Engineer: The target is lipopolysaccharide cholinephosphotransferase from Clostridium.

Target sequence: MSIKDELSALDDVDDHLCSRVKENNINTIATACSLKEAQGIMLNILKEVHKLSEKYGLTYFITDGTLLGAVRHKGFIPWDDDLDIAMPRNDYEIFKEVAKDELPKELFLQTVDTDPNYDLYNIPMKIRHNSSVLIEKGEEEKTYHNGIYIDIFPLDRVPDTRLKHGIQKGLSKLLINMKMDISFEDGINIKSITRSFLQLIGKLIPYRTVRKILYSTLKWSKRSKSPNFYYGVDLTWPNEFSEEEIFPLTLMEFEGEKFWGPKDFNSLLTRTYGDYMSLPKEEEREMHSTFIGLK

Starting minibinder: SASNELQFIMLDLLMDFFDPPLTDEDDRRLEELERRFKAAKTDEERQAVVDDMYDFVESVADKGNISVLRRFLHKLRPK

All structures and effects on binding discussed here are computed predictions, not laboratory measurements.

What does D27L do to the binder?

Analyst: Predicted binding is essentially unchanged. Neither Asp27 nor its replacement, in the binder's second helix, makes a lasting contact with the target. The starting design remains the current lead.

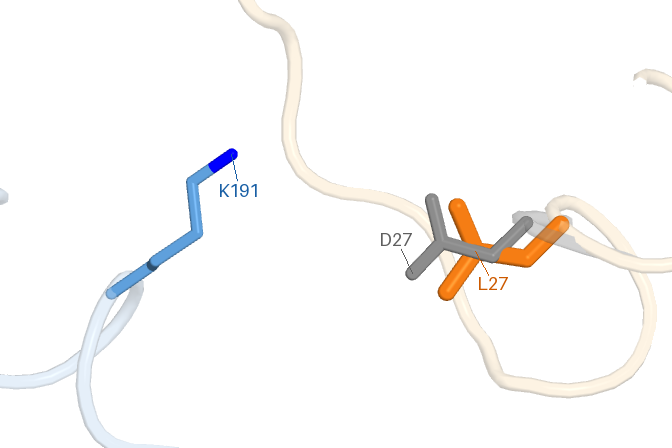
D27L with target Lys191, showing the old side chain in gray, the new one in orange and target residues in blue. Each close-up shows one of several predicted models, with close polar atoms joined by dashes; the text counts only contacts that most of the models share.

Engineer: What about L13R+F18H?

Analyst: The pair is expected to hurt and is dropped. In the binder's first helix, Leu13 rests against target Pro238, and Phe18 against target Ile176 and Met180. The mutant cannot be placed reliably. Losing nonpolar contact may be the reason, but neither substitution can be singled out.

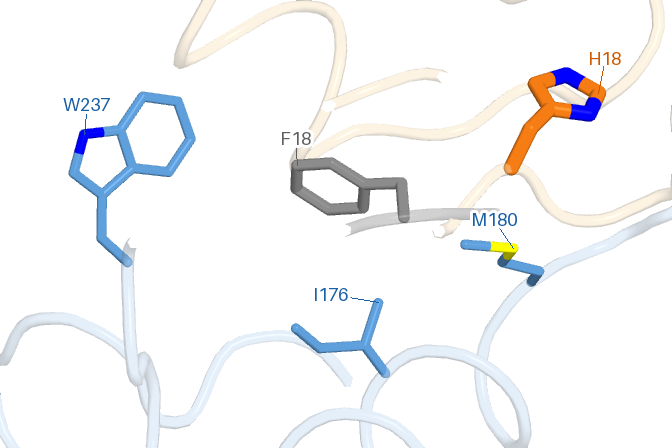
F18H laid onto the earlier design's pose, with target Ile176, Met180 and Trp237.

Engineer: And N65K?

Analyst: Predicted binding is weaker, so Asn65 stays. This binder loop residue only grazes target Gly138, yet with lysine there is no dependable arrangement of the complex. So light a contact does not explain the loss.

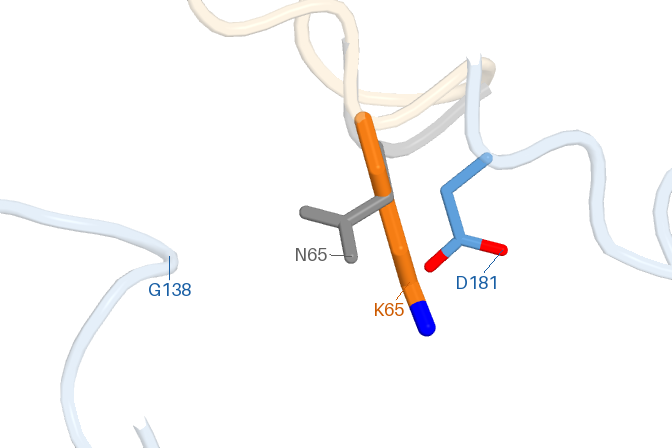
N65K with target Gly138 and Asp181.

Engineer: How does L6Y fare?

Analyst: The modelled interaction gets stronger, making this mutant the current lead. Leu6, in the binder's first helix, lies against target Arg271. Tyrosine keeps that contact, reaches target Thr272 and hydrogen-bonds to target Asn239. A ring tipped with a hydroxyl probably suits this polar patch because it offers both packing surface and a bonding partner.

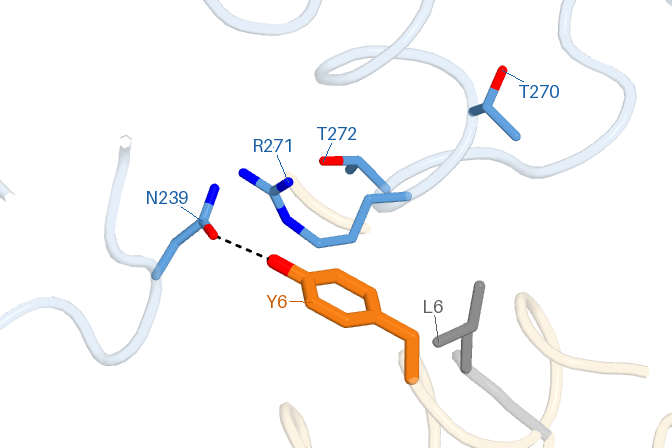
L6Y with target Asn239, Thr270, Arg271 and Thr272.

Engineer: What happens with L13E?

Analyst: The predicted effect is positive, and L13E joins L6Y in the current lead. Glutamate leans on target Pro238 just as leucine does, so the direct contacts leave the gain unexplained. Its negative charge might complement the nearby target Lys169, though no salt bridge to it appears here.

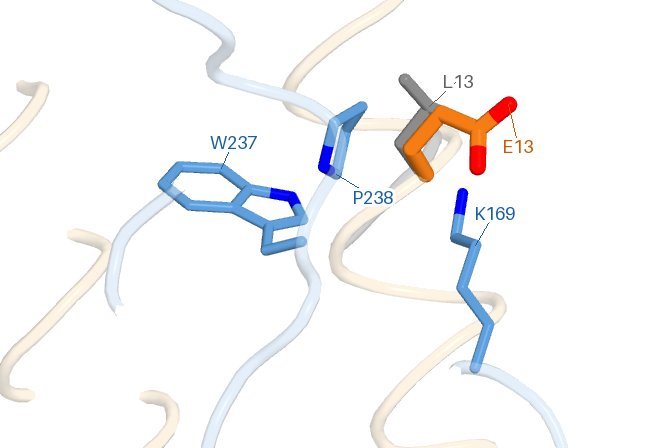
L13E with target Lys169, Trp237 and Pro238.

Engineer: What does F18H do on that background?

Analyst: Predicted binding is far weaker, so Phe18 is kept. Histidine retains a backbone hydrogen bond to target Arg195 but trades target Met180 for Asn177. Binder Asp16 and Phe17 also lose their hold on target Lys173. The more polar ring may unsettle this end of the helix in this design.

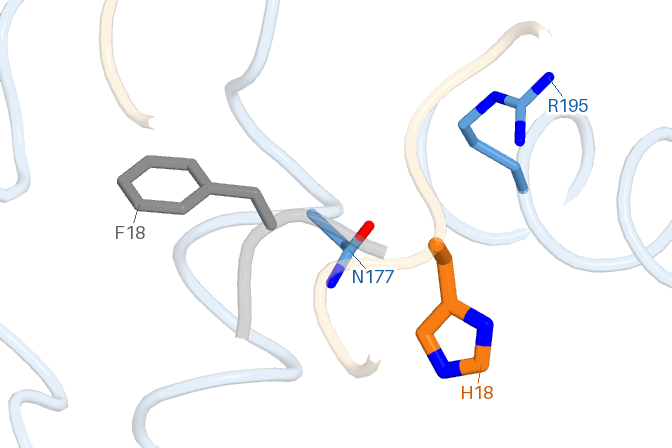
F18H with target Asn177 and Arg195, the old binder laid onto the new pose.

Engineer: And K63R?

Analyst: The predicted effect is neutral, and the current lead stands. Lys63, in the binder's third helix, only brushes target Ser183 and Glu185. Arginine keeps the charge and finds no stable partner.

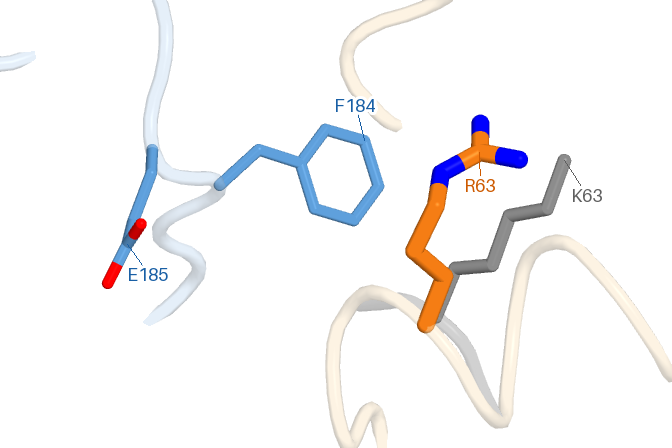
K63R with target Phe184 and Glu185.

Engineer: How about M10W+K63Y?

Analyst: This mutant is far less likely to bind, by the model, and is set aside. Binder Met10, in the first helix, sits against target Asn239, while binder Lys63 is peripheral. With both replaced, no trustworthy placement emerges. Tryptophan may be too bulky, but its effect cannot be separated from tyrosine's.

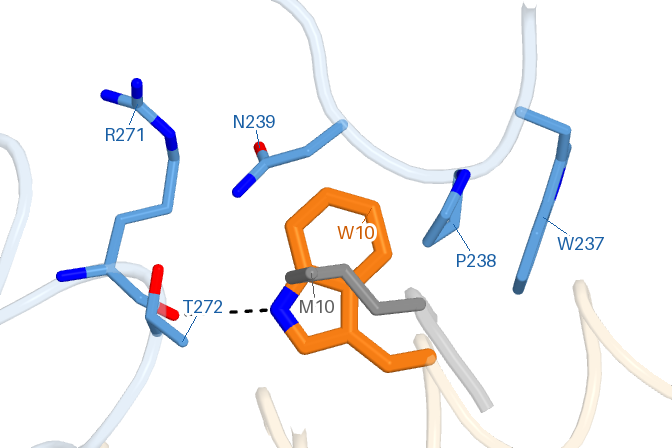
M10W with target Trp237, Pro238, Asn239, Arg271 and Thr272.

Engineer: What comes of L14F+P21F?

Analyst: Predicted binding is stronger, and both substitutions enter the current lead. In the binder's first helix, Phe14 keeps leucine's contact with target Trp237 and adds Pro238. In the following loop, binder Pro21 meets target Phe184 and Ser192, whereas Phe21 spreads across target Asn177, Ile182, Phe184, Arg195 and Gln199. Binder Asp19 also gains a salt bridge to target Lys173. The larger rings plausibly bury more surface, although the credit belongs to the pair.

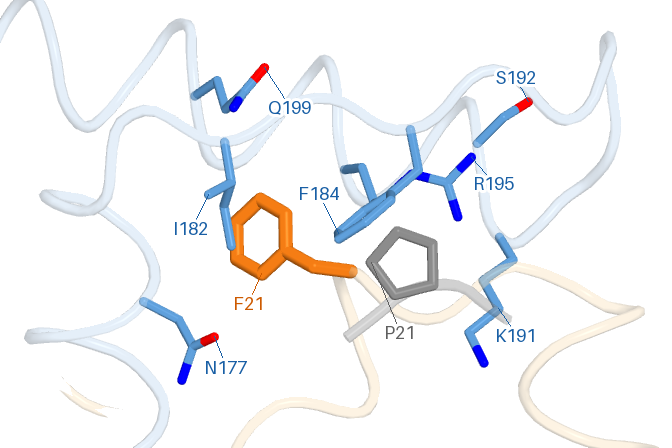
P21F with target Asn177, Ile182, Phe184, Lys191, Ser192, Arg195 and Gln199.

Engineer: And F21G+R70Y?

Analyst: The modelled interaction gets weaker, so neither is adopted. Lacking a side chain, binder Gly21 only skims target Phe184 and Arg195. In the binder's fourth helix, Tyr70 touches target Lys137 and Gly138, removing arginine's like-charge encounter with Lys137 but also its hydrogen bond to that residue's backbone. Either substitution could contribute.

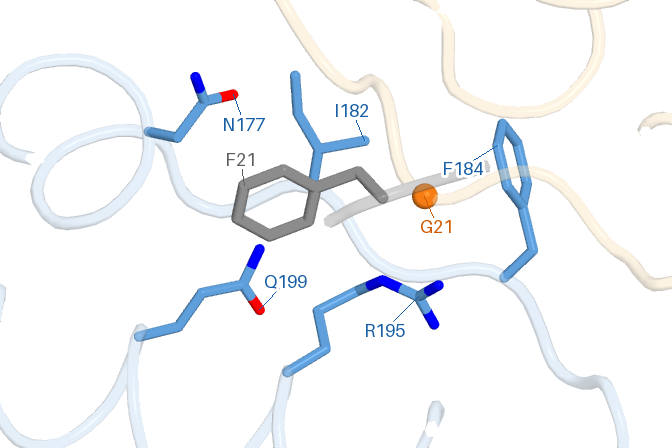
F21G with target Asn177, Ile182, Phe184, Arg195 and Gln199.

Engineer: What does F18H do with Phe14 and Phe21 in the binder?

Analyst: Predicted binding is about the same, and the current lead keeps Phe18. Histidine leaves target Met180 and hydrogen-bonds to target Thr236, while binder Phe21 picks up Met180. That compensation may be why a substitution so costly earlier is tolerated here.

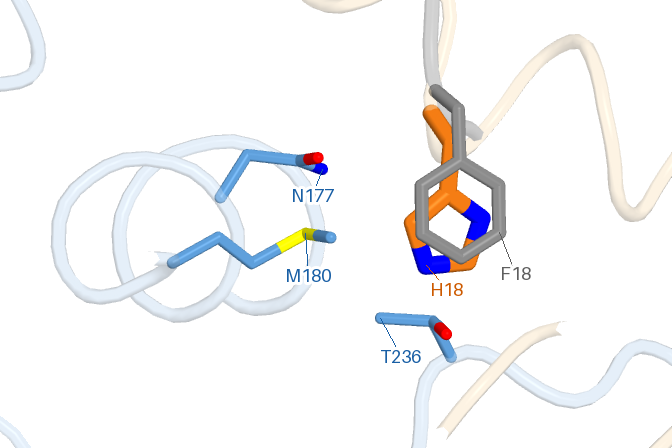
F18H with target Asn177, Met180 and Thr236.

Engineer: How does F21P+T23S turn out?

Analyst: The predicted effect is strongly negative, and the pair is discarded. Proline gives up the broad contacts of binder Phe21 and scarcely reaches target Phe184 and Glu185. In the same loop, Thr23 lies against target Phe184 and Asp186, but serine merely grazes Glu185. The binder also shifts position, suggesting that this loop helps seat it.

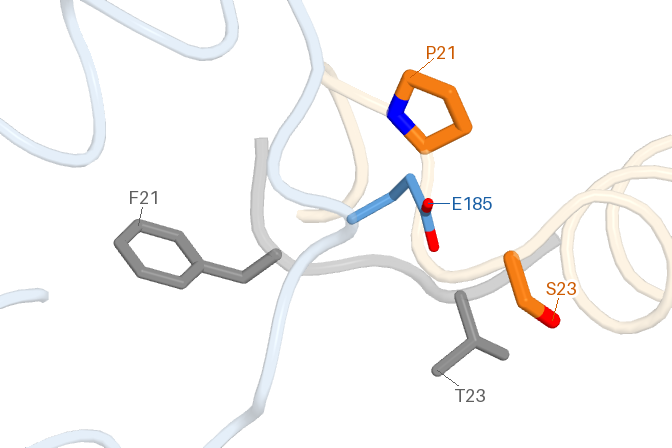
F21P+T23S with target Glu185, the old binder laid onto the new pose.

Engineer: What about I9S?

Analyst: The modelled interaction holds level, so Ile9 stays. Although it belongs to the binder's first helix, neither it nor serine engages the target consistently. A salt bridge appears between binder Glu13 and target Lys169 without an overall gain.

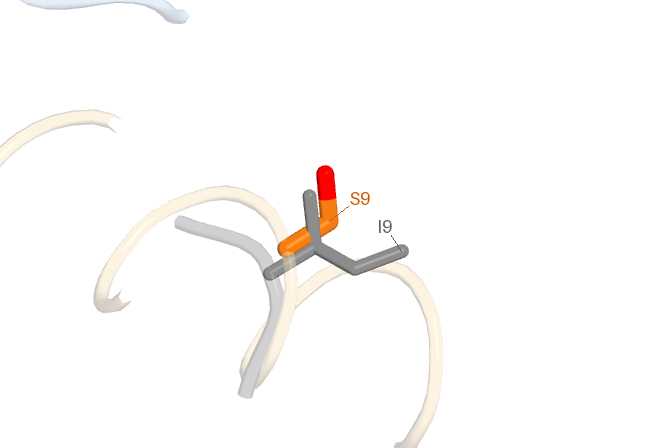
I9S, with no target residue close enough to be drawn.

Engineer: And K75A?

Analyst: It is expected to hurt badly and is not kept. Lys75, in the binder's fourth helix, nestles among target Asp64, Asp84, Phe153 and Trp237, with a salt bridge to Asp84 and a backbone hydrogen bond to target Tyr273. The alanine mutant has no convincing placement. Lysine probably fits because its hydrocarbon stem suits the rings while its charged tip complements the acids.

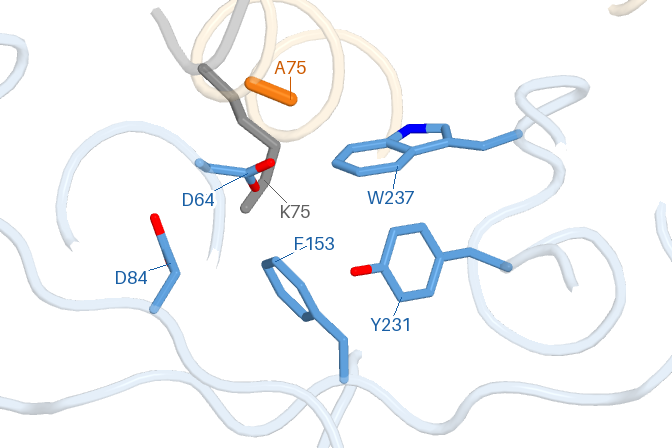
K75A with target Asp64, Asp84, Phe153, Tyr231 and Trp237.

Engineer: What does M10D do?

Analyst: The modelled interaction gets much weaker, so Met10 stays. Methionine spans target Pro238 and Asn239, while aspartate reaches only Pro238. Hydrogen bonds from binder Tyr6 to target Asn239 and from binder Gln7 to the backbone of target Thr272 also vanish. A short, charged side chain seems to disturb its neighbours' fit as well as its own.

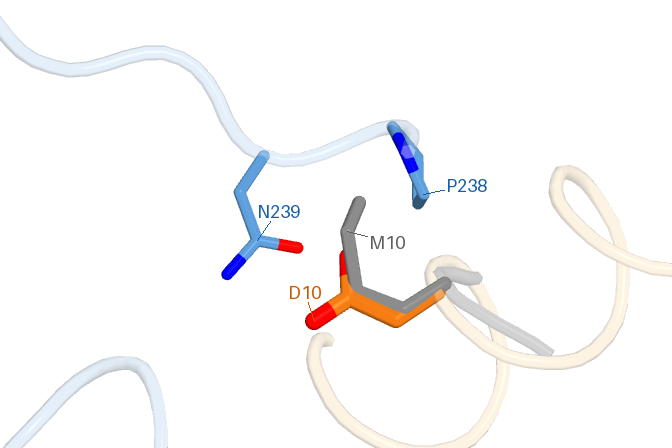
M10D with target Pro238 and Asn239.

Engineer: Which design is best overall?

Analyst: The one carrying L6Y+L13E+L14F+P21F. Its predicted binding is far stronger than the starting design's, and its interface is modelled with confidence.

Final sequence: SASNEYQFIMLDEFMDFFDPFLTDEDDRRLEELERRFKAAKTDEERQAVVDDMYDFVESVADKGNISVLRRFLHKLRPK

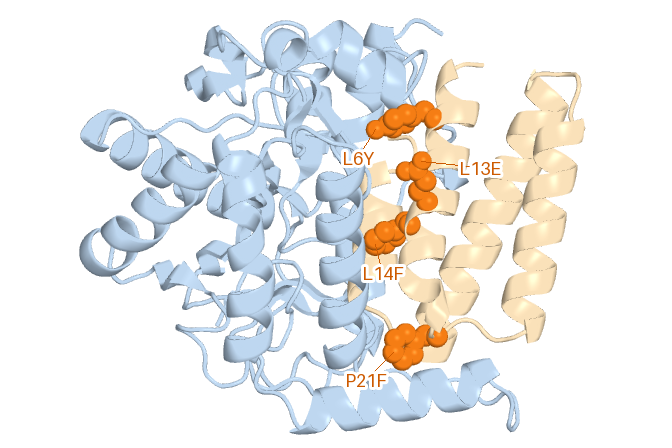
The final complex, with the target pale blue, the binder pale orange and side chains that differ from the start as orange spheres.

Engineer: So what does this target want from a binder?

Analyst: The predictions favor a first helix that covers target Trp237, Pro238 and Asn239, using a hydrogen-bonding tyrosine at binder position 6, a flexible nonpolar methionine at 10 and glutamate over leucine at 13. They favor phenylalanines at 14 and 21 as a pair, the latter covering the target patch around Ile182 and Phe184. Phenylalanine is the safer choice at 18, since histidine is tolerated only with that pair present.

In the fourth helix, they favor a long, positive lysine at 75, facing target Asp84. Binder Arg71 likewise pairs with target Glu136 and Glu139, though no mutant tests it.

The predictions argue against shortening Lys75 or placing aspartate at 10 or lysine at 65. Paired substitutions also caution against tryptophan at 10, arginine at 13 and removing the ring at 21. The single substitutions at binder positions 9, 27 and 63 offer no predicted gain.